The target is a Trm112 family protein from a Planctomycetales bacterium, and the binder is a 65-residue minibinder.

Target sequence: MVNIADELLLRLQCPVTRQPLLNAKPHVLDRANDLINERKLTNRSGETVEDGLEHGLIDQAGLWLYAIRDGIVCLLADEAIALNHIGIQQDEAKE

Starting binder: SKKKKKLKKWFFKKFKKIYKKIKKGPKKEEVKEELEEVIKKAGEKDPELGEMAVINALFILSLFQ

Here is the predicted structure of the unmutated complex.
Amino acid sequence: MVNIADELLLRLQCPVTRQPLLNAKPHVLDRANDLINERKLTNRSGETVEDGLEHGLIDQAGLWLYAIRDGIVCLLADEAIALNHIGIQQDEAKE
Amino acid sequence: SKKKKKLKKWFFKKFKKIYKKIKKGPKKEEVKEELEEVIKKAGEKDPELGEMAVINALFILSLFQ
Repeated sequence: MVNIADELLLRLQCPVTRQPLLNAKPHVLDRANDLINERKLTNRSGETVEDGLEHGLIDQAGLWLYAIRDGIVCLLADEAIALNHIGIQQDEAKE
Repeated sequence: SKKKKKLKKWFFKKFKKIYKKIKKGPKKEEVKEELEEVIKKAGEKDPELGEMAVINALFILSLFQ
């Protein structure tokens, strides 16, 4: 499980909102992975997310989640996962 | 698009191989050279993938520190 260092996060922006990115908290990842296991989660392109997240990034607004898998950070707008689709409110995503 | 999907698959395959390689202890300079080539190729194929390649190269290089 690999976390993005704070130094690198400062260089990154959410491809949808252009806001800064934060490491996703465990409860966000757990909720997303539950829905992925049930095949109930789609990304912004409308595709079903089939693989679980090892880690993730959220934008500072608490709207979008981006996967980290196999050491790869997927910062693509069409791959973004809407946090409201996994039942996470904006304030809750950052706690 | 089908072309973008194929490019994403190529991208993920390339970075997954490099990431697995760093566990085996290659020198940072060898990884850096490989990453520079992948960044160039990704950017030639799709500008968005070029930007993502830079982000992922920085992440991989940070693992040596």

Everything below, structures and binding outcomes alike, came out of a computer model; nothing was measured at the bench.

The first mutant, with the starting design as the template, combined three swaps: Lys8 to Leu, Gly25 to Asn and Leu35 to Ala. Together they were predicted to be harmful. Lys8 sits on the binder's first helix, where it lay against the target's Leu76 and formed salt bridges with the target's Asp78 and Glu79. Leu8 kept the contact with Leu76 but, having no charge, gave up both salt bridges. Gly25 (in a loop) and Leu35 (on helix 2) had no lasting contact with the target before or after. The binder's Ile55, which wasn't mutated, also lost its contact with the target's Leu75. Losing the charge pairing is a reasonable suspect, but three swaps at once can't prove it. The template stayed as it was.

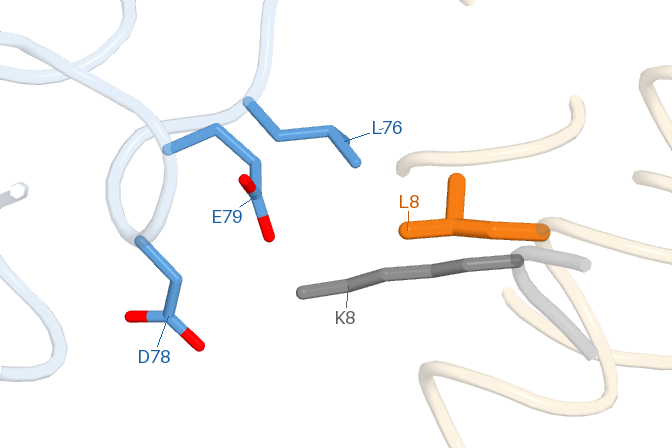
Close-up of Lys8 to Leu near the target's Leu76, Asp78 and Glu79, with the old side chain in gray, the new one in orange and the target's residues in blue. Here and below, any dashes link polar atoms that lie close in one sampled model; a bond that most other predictions lack is treated as absent in the text.

The second mutant paired Lys8 to Met with Glu48 to Ile. Computed binding went down. Met8 had no lasting contact with the target, so both the salt bridges and the packing against Leu76 were gone. Glu48, on helix 3, had also rested against Leu76, and Ile48 only grazed it. Nearby, the binder's Met52 let go of the target's Leu75. Probably the lost charge pairing hurt here too, since methionine can't replace it, but the two swaps weren't separated. The template was again unchanged.

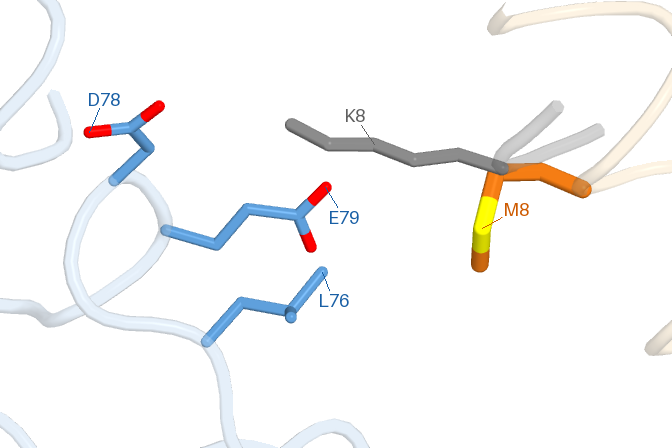
Close-up of Lys8 to Met, with the target's Leu76, Asp78 and Glu79.

Next came Pro26 to Ala together with Phe59 to Tyr, and this pair was predicted to be helpful. Pro26 is in the loop after helix 1 and had no target contact in either version. Phe59, on helix 3, had been in a greasy patch made of the target's Val2, Ile4, Leu8, Gly71 and Val73. Tyr59 kept only Ile4 and Leu8. Elsewhere, the binder's Lys8 now also lay against Glu79, while Tyr19 swapped its contact with Asp70 for one with Ile72 and gained a hydrogen bond to the backbone of Gly71. Position 59 lost contacts, so the contact list doesn't really explain the gain, and neither swap can claim it alone. Both were carried forward, so the template now had Ala26 and Tyr59.

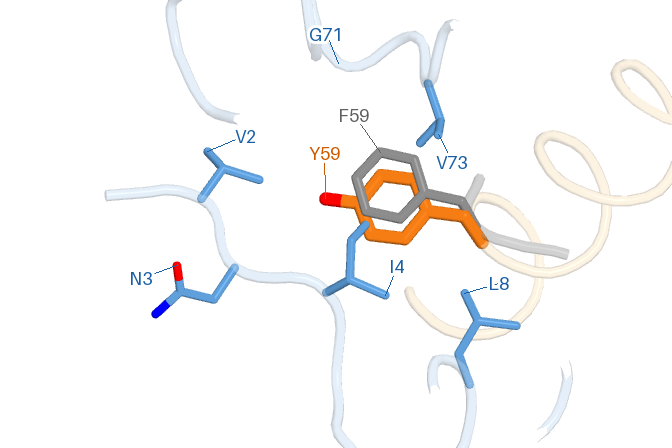
Close-up of Phe59 to Tyr, with the target's Val2, Asn3, Ile4, Leu8, Gly71 and Val73.

On that template, a mutant with Phe12 to Glu and Lys16 to His was predicted to be harmful. Both positions are on helix 1. Phe12 had covered the target's Arg69, Asp70 and Ile72, and Glu12 touched only Ile72. Lys16 had a salt bridge with Asp70; His16 lost it and leaned on Ile72 instead. The disruption spread, with Lys8 losing Leu76 and its bridge to Asp78, and Tyr19 losing Ile72. My inference is that the patch missed both the large nonpolar ring and the dependable positive charge, though the pair doesn't say which mattered more. The template carried on without these swaps.

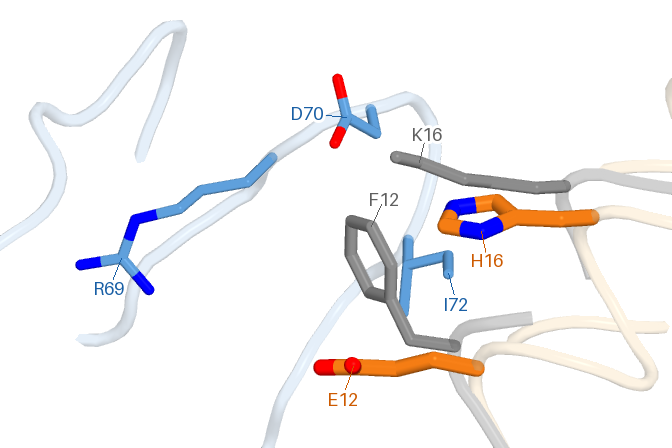
Close-up of Phe12 to Glu and Lys16 to His, with the target's Arg69, Asp70 and Ile72.

The following mutant had Phe15 to Thr and Lys16 to Arg. Computed binding went down for the pair. Phe15, also on helix 1, packed on the target's Ile72. Thr15 still touched that residue, but it is a much smaller and more polar side chain. Arg16 did well on paper: it kept the salt bridge with Asp70 and added packing on Asp70 and Ile72. Tyr19, however, lost its hydrogen bond to the Gly71 backbone and its contact with Ile72. The shrunken side chain at 15 is the likelier culprit, since arginine preserved the charge, but that is an inference. Neither swap was kept.

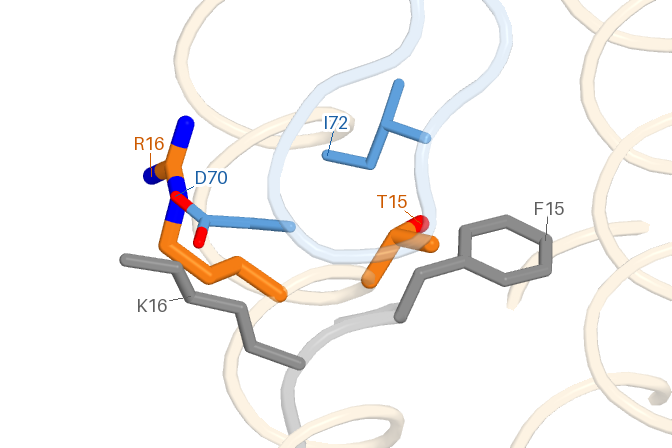
Close-up of Lys16 to Arg and Phe15 to Thr, with the target's Asp70 and Ile72.

Glu48 to Asn plus Tyr59 to Ile was predicted to be harmless, with computed binding about level with the template. Asn48 lost Glu48's contact with the target's Leu76. Ile59 held on to Ile4 and Leu8 and added Val73, as you might expect from a nonpolar side chain in a nonpolar patch. Around them, Lys8 lost its salt bridge with Asp78 while the binder's Lys4 picked one up with the same residue, and Phe11 came into contact with Ile72. The gains and losses may simply have cancelled out. With no improvement, the template stayed.

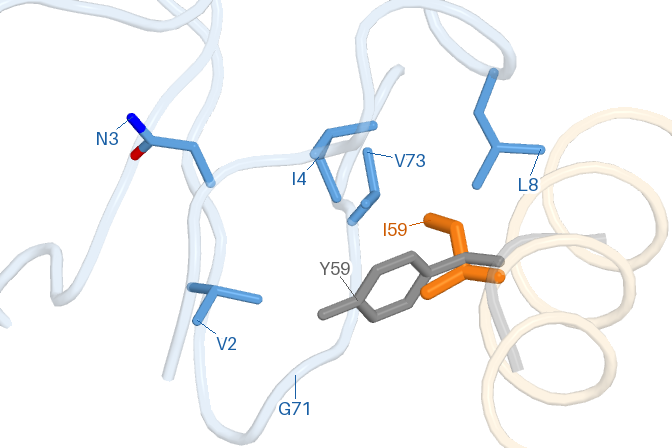
Close-up of Tyr59 to Ile, with the target's Val2, Asn3, Ile4, Leu8, Gly71 and Val73.

Then Phe12 to Asp was combined with Met52 to Trp. This was predicted to be very harmful, and the model couldn't settle on how the two proteins would sit together, so there are no new contacts to discuss. What was at stake is clear enough. Phe12 covered Arg69, Asp70 and Ile72, while Met52, on helix 3, packed on the target's Cys74, Leu75 and Leu76. One swap put a small negative charge where a large nonpolar ring had been, and the other put a bulky ring system where a slimmer side chain had fitted. Either could plausibly have done the damage. The template was untouched.

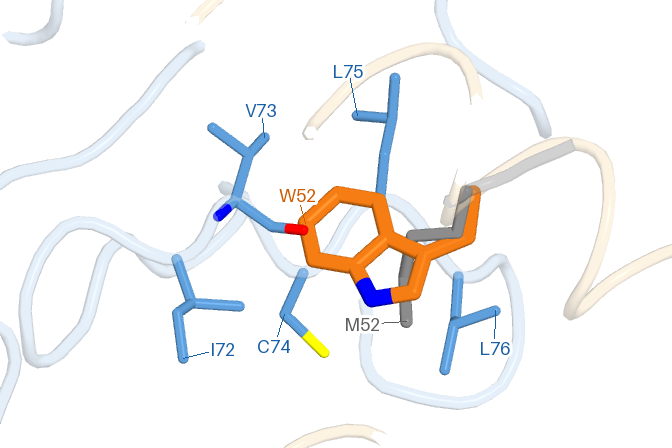
Met52 to Trp laid onto the earlier design's pose, with the target's Ile72, Val73, Cys74, Leu75 and Leu76.

Phe12 to Met with Tyr19 to Leu was a gentler change at helix 1, and it was predicted to be harmless. Met12 gave up Arg69 and Asp70 but kept Ile72 and reached Cys74. Leu19 kept Ile72 and lost both the packing on Gly71 and the hydrogen bond to that residue's backbone. Both new side chains are nonpolar, which probably explains why this patch put up with them. Harmless isn't better, so Phe12 and Tyr19 remained in the template.

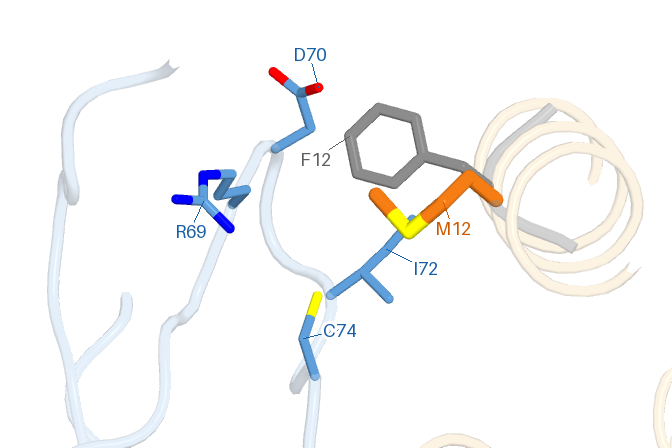
Close-up of Phe12 to Met, with the target's Arg69, Asp70, Ile72 and Cys74.

The next mutant brought back Lys8 to Leu, this time with Met52 to Asn. Computed binding barely moved. Leu8 still packed on Leu76 and Glu79 but lost the salt bridges with Asp78 and Glu79. Asn52 traded Met52's packing on Cys74 and Leu75 for hydrogen bonds to the backbones of Val73 and Leu75, and it kept touching Leu76. Glu48 gained a hydrogen bond to the backbone of Ala77, and Phe11 reached Ile72. It may be that the new polar contacts made up for the lost charge pairing. The template didn't change.

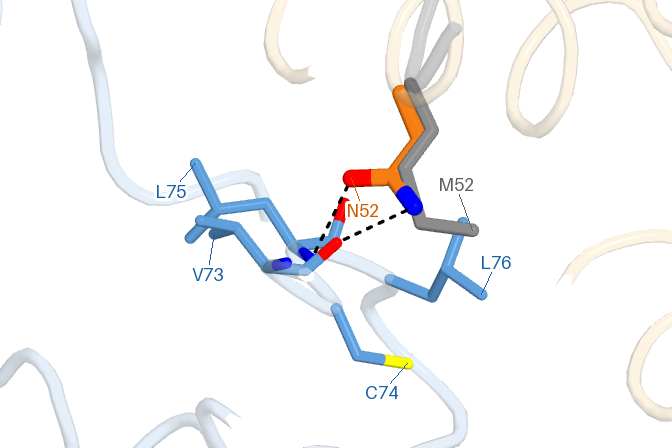
Close-up of Met52 to Asn, with the target's Val73, Cys74, Leu75 and Leu76.

Lys8 to Leu came round again, now alongside Leu58 to Glu, and this pair was predicted to be harmful. Leu8 behaved as before, keeping its packing and losing its bridges. Leu58, on helix 3, had packed on the target's Leu8. Glu58 dropped that contact and formed a salt bridge with the target's Arg11. Phe11 and Asn56 gained contact with Ile72 while Tyr19 lost it. So a new salt bridge didn't rescue the pair, perhaps because it cost a nonpolar contact. Neither swap was carried forward.

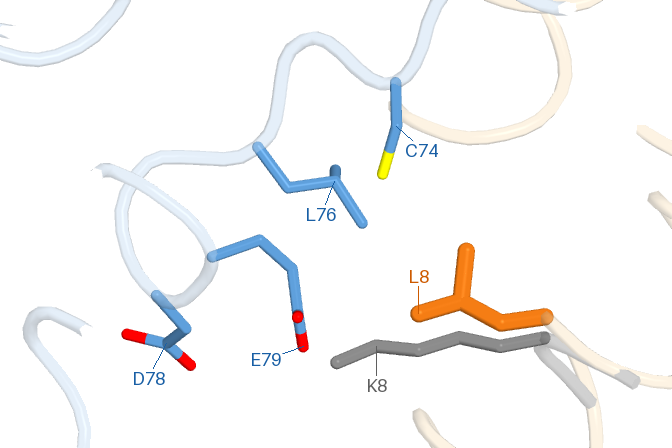
Close-up of Lys8 to Leu, with the target's Cys74, Leu76, Asp78 and Glu79.

Phe15 to Lys and Leu58 to Gln followed, and the pair was predicted to be very harmful. Again the model gave no trustworthy arrangement of the complex. In the template, Phe15 packed on Ile72 and Leu58 on the target's Leu8, so both swaps replaced a nonpolar side chain with a polar or charged one at a nonpolar contact. That mismatch is the probable reason, though the share of each swap is unknown. The template stayed put.

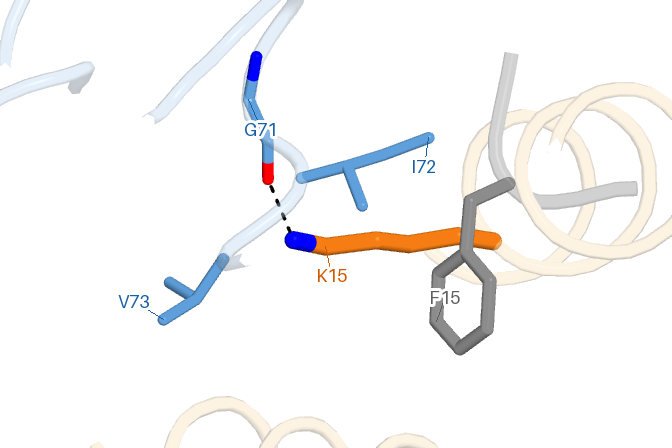
Close-up of Phe15 to Lys, with the target's Gly71, Ile72 and Val73.

Lys16 to Arg then returned with a different partner, Ser62 to Glu. The pair was predicted to be helpful. Arg16 kept the salt bridge with Asp70, which makes sense because arginine carries the same positive charge as lysine. Ser62, near the end of helix 3, had touched nothing on the target, and Glu62 only brushed Ala5 and Leu8. Tyr59 regained contact with Gly71 and Val73. These are small changes, and they don't show clearly where the gain came from or which swap earned it. Both entered the template, which now had Arg16, Ala26, Tyr59 and Glu62.

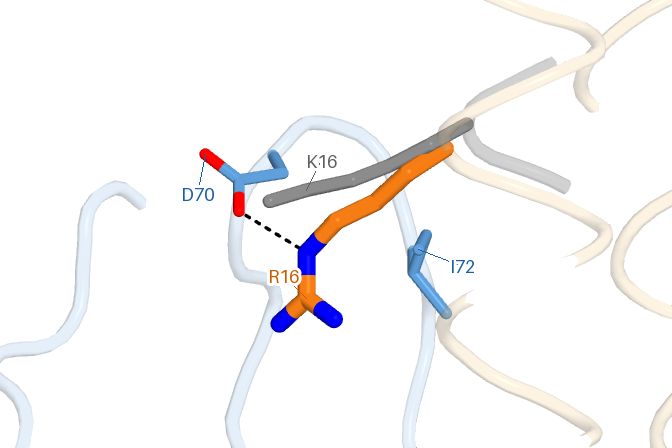
Close-up of Lys16 to Arg, with the target's Asp70 and Ile72.

The next mutant had three swaps: Val38 to Thr, Met52 to Asn and Tyr59 to Leu. Computed binding went up. Val38, on helix 2, had no target contact before or after. Asn52 gave up packing on Cys74 and Leu76, kept Leu75 and made a hydrogen bond to that residue's backbone. Tyr59 had touched Met1, Ile4, Leu8, Gly71 and Val73 and hydrogen-bonded to the backbone of Val2; Leu59 kept just Ile4, Leu8 and Val73, all nonpolar. Glu48 also gained a hydrogen bond to the backbone of Ala77, the binder's Leu49 reached Leu76, and Phe12 exchanged Cys74 for Arg69. A purely nonpolar side chain at 59 suits its neighbors, but the credit belongs to the trio. All three swaps joined the template.

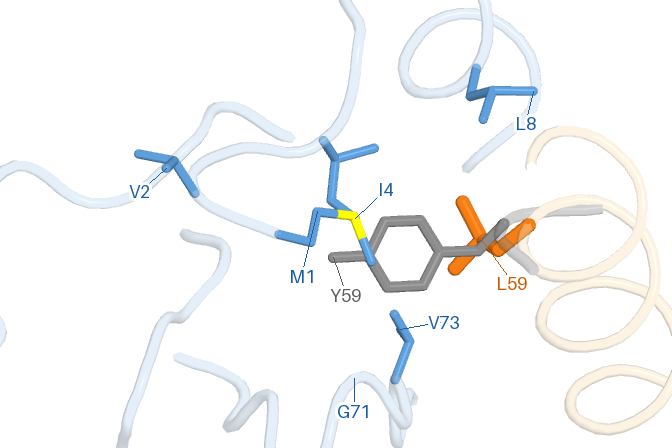
Close-up of Tyr59 to Leu, with the target's Met1, Val2, Ile4, Leu8, Gly71 and Val73.

Leu49 to Met, Asn52 to Asp and Leu58 to Asn, all on helix 3, were tried together and predicted to be very harmful. Met49 lost the contact with Leu76. Asp52 lost the hydrogen bond to the Leu75 backbone and packed on Leu76 instead. Leu58 had only grazed the target's Arg11 in this template, and Asn58 touched nothing. Tyr19 lost its hydrogen bond to Gly71 and Asn56 its contact with Ile72. There were gains too: Lys4 bridged to Asp78, Lys8 to Glu47, and Ile55 packed on Leu75. They clearly didn't compensate. Asp52 may have suffered from bringing a negative charge close to the target's acidic Asp78 and Glu79, but the three swaps can't be untangled. None was kept.

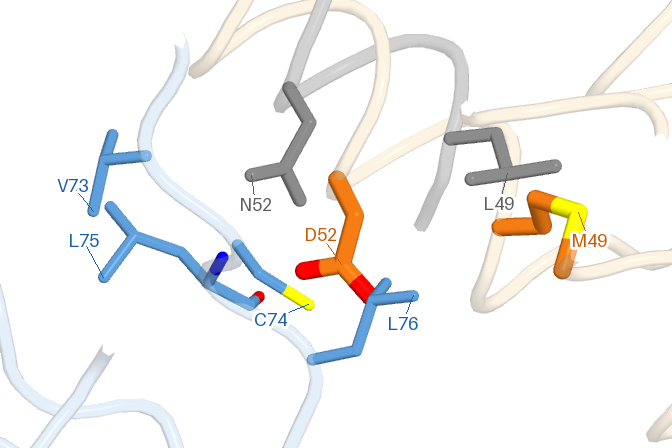
Close-up of Asn52 to Asp and Leu49 to Met, with the target's Val73, Cys74, Leu75 and Leu76.

Another triple, Arg16 to Val, Asn56 to Leu and Leu58 to Asp, was also predicted to be very harmful. The model found no believable pose. Arg16 had held the salt bridge with Asp70, which valine can't form. Asn56, on helix 3, had packed on Ile72 and Val73 and hydrogen-bonded to the backbone of Val73, a bond leucine's side chain can't make. Leu58 had little contact to lose. The loss of those polar partners is the plausible explanation, without saying which one counted most. The template was unchanged.

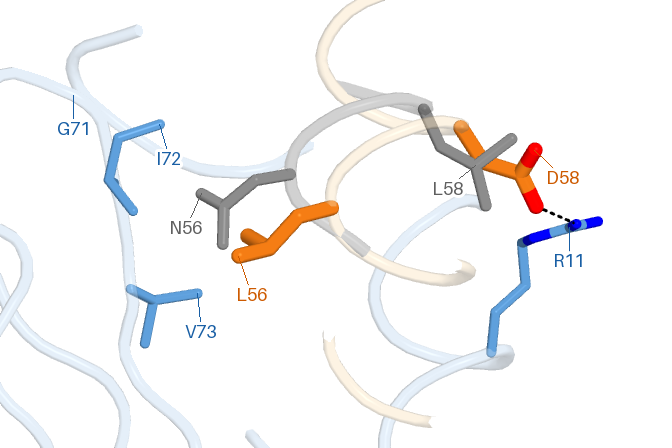
Close-up of Asn56 to Leu and Leu58 to Asp, with the target's Arg11, Gly71, Ile72 and Val73.

With Lys8 to Leu and Leu58 to Ile, computed binding stayed roughly where it was. Leu8 once more kept Leu76 and Glu79 and lost both salt bridges. Ile58 packed on the target's Leu8, whereas Leu58 had merely skimmed Arg11. Phe11 gained Ile72, Phe12 lost Arg69, and Leu49 lost Leu76. The extra nonpolar contact at 58 may have offset the missing charge at 8. The swaps were predicted to be harmless, not helpful, so they weren't adopted.

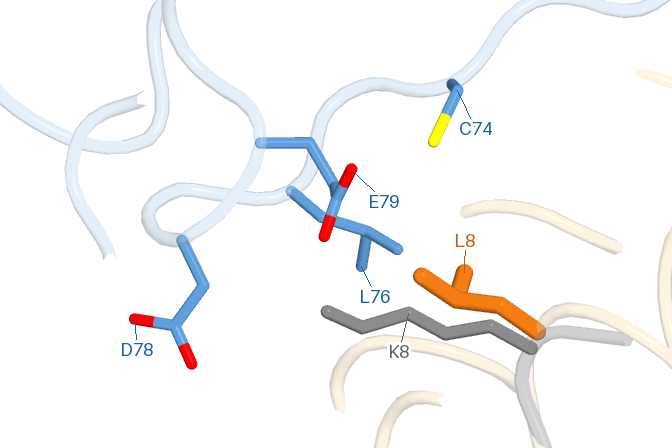
Close-up of Lys8 to Leu, with the target's Cys74, Leu76, Asp78 and Glu79.

Lys8 to Arg with Phe12 to Met gave another predicted draw. Arg8 kept a salt bridge with Glu79 but not the one with Asp78, and it packed on Cys74 and Glu79 instead of Leu76 and Glu79. Met12 kept Ile72 and lost Arg69, while Phe11 picked up Ile72. Both swaps preserved the general character of the side chain, positive at 8 and nonpolar at 12, which fits the lack of harm. The template still had Lys8 and Phe12.

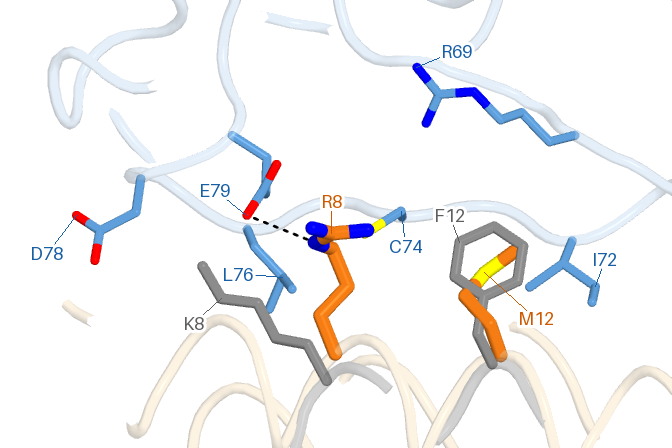
Close-up of Lys8 to Arg and Phe12 to Met, with the target's Arg69, Ile72, Cys74, Leu76, Asp78 and Glu79.

Leu49 to His and Leu59 to Arg were predicted to be very harmful as a pair. On contacts alone you might not have guessed it. His49 still packed on Leu76. Arg59 still packed on Ile4, Leu8 and Val73, and it added hydrogen bonds to the backbones of Met1, Val2, Asn3 and Gly71. Lys8, though, lost Leu76 and its bridge to Asp78. A likely reason is that a charged side chain pays heavily to sit in a nonpolar patch, whatever hydrogen bonds it finds there. The template kept both leucines.

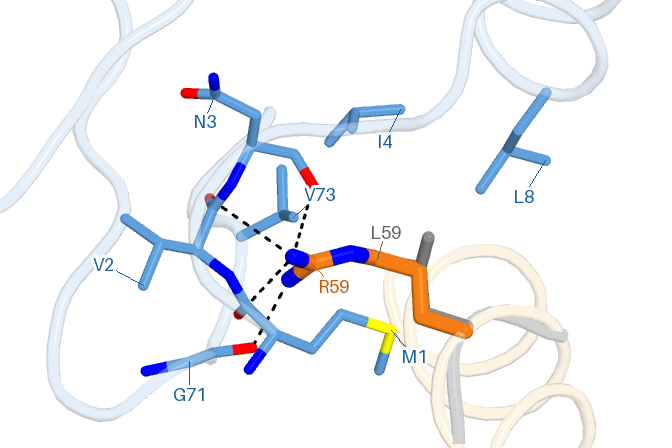
Close-up of Leu59 to Arg, with the target's Met1, Val2, Asn3, Ile4, Leu8, Gly71 and Val73.

Lys8 to Leu and Phe15 to Glu made up the next mutant, and computed binding went down. Leu8 did what it had done before. Glu15 still touched Ile72, but a negative charge is a poor match for that nonpolar residue, and I'd infer that this contributed. Tyr19 lost Ile72 and its hydrogen bond to the Gly71 backbone and moved onto Asp70, while Phe12 exchanged Arg69 for Cys74 and Leu76. Neither swap was kept.

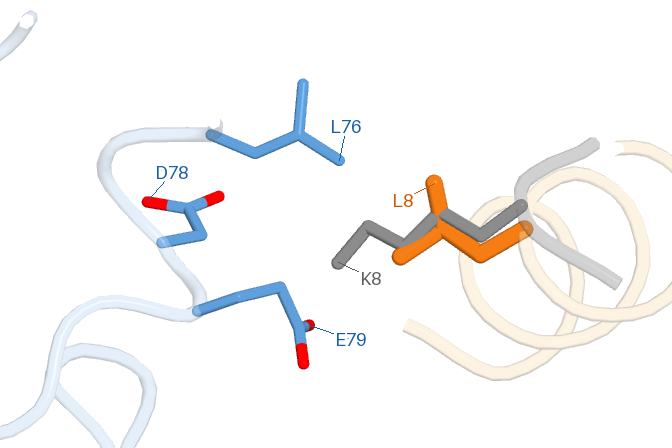
Close-up of Lys8 to Leu, with the target's Leu76, Asp78 and Glu79.

That was the last mutant, so the best design overall was the template that had gained Thr38, Asn52 and Leu59. Relative to the start it carried Arg16, Ala26, Thr38, Asn52, Leu59 and Glu62, and its computed binding was much better.

Final binder: SKKKKKLKKWFFKKFRKIYKKIKKGAKKEEVKEELEETIKKAGEKDPELGENAVINALLILELFQ

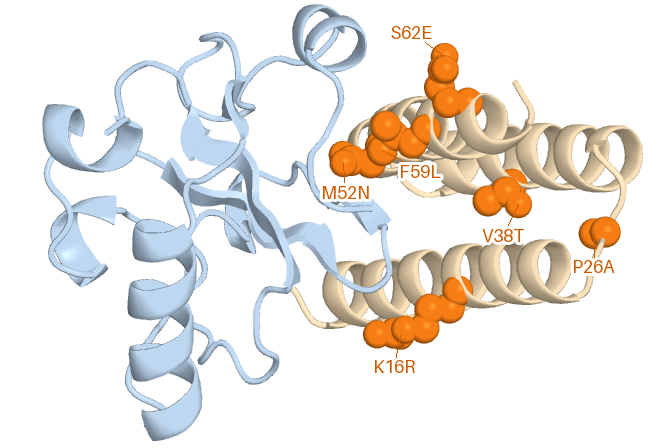
The whole final complex, with the target in pale blue, the binder in pale orange and the side chains that differ from the start shown as orange spheres.

So what does this target want from a binder? The predictions favor two helices working side by side. On helix 1, positions 12 and 15 face the target's Ile72 and want nonpolar bulk. Phe served at both, and Met was tolerated at 12, while every mutant with an acidic residue at 12, or with Thr, Lys or Glu at 15, lost ground. Position 16 wants a lasting positive charge for Asp70, from Arg or Lys; the mutants with His or Val there did worse. Position 8 is more forgiving than its salt bridges suggest: Lys stayed in the template, Arg was harmless in its one pairing, and Leu ranged from harmless to harmful depending on its partners. Tyr19 adds a hydrogen bond to the Gly71 backbone, though Leu was tolerated there alongside Met12.

On helix 3, position 59 wants a nonpolar side chain for Ile4, Leu8 and Val73. Leu is in the final design, and the mutant with Arg there fell badly despite its many hydrogen bonds. Asn suits position 52, where it can bond to the backbone of Leu75, and the mutants with Trp or Asp there failed. Asn56 makes a similar bond to Val73 and is best left alone, though it was changed only once, in a failed triple. Position 58 looks safest as Leu or Ile, because every mutant with a polar or acidic residue there got worse. Leu49 is also worth keeping, with the caution that its two replacements were tested only in company.

The broad advice is to match the nonpolar patches with nonpolar side chains, answer Asp70 with a positive charge, and use Asn where a strand or loop backbone is within reach. Be wary of adding charge to a nonpolar contact just because it promises a new salt bridge or hydrogen bond. Most swaps were tested in groups, so treat these as predicted preferences, and test single changes before leaning on any one of them.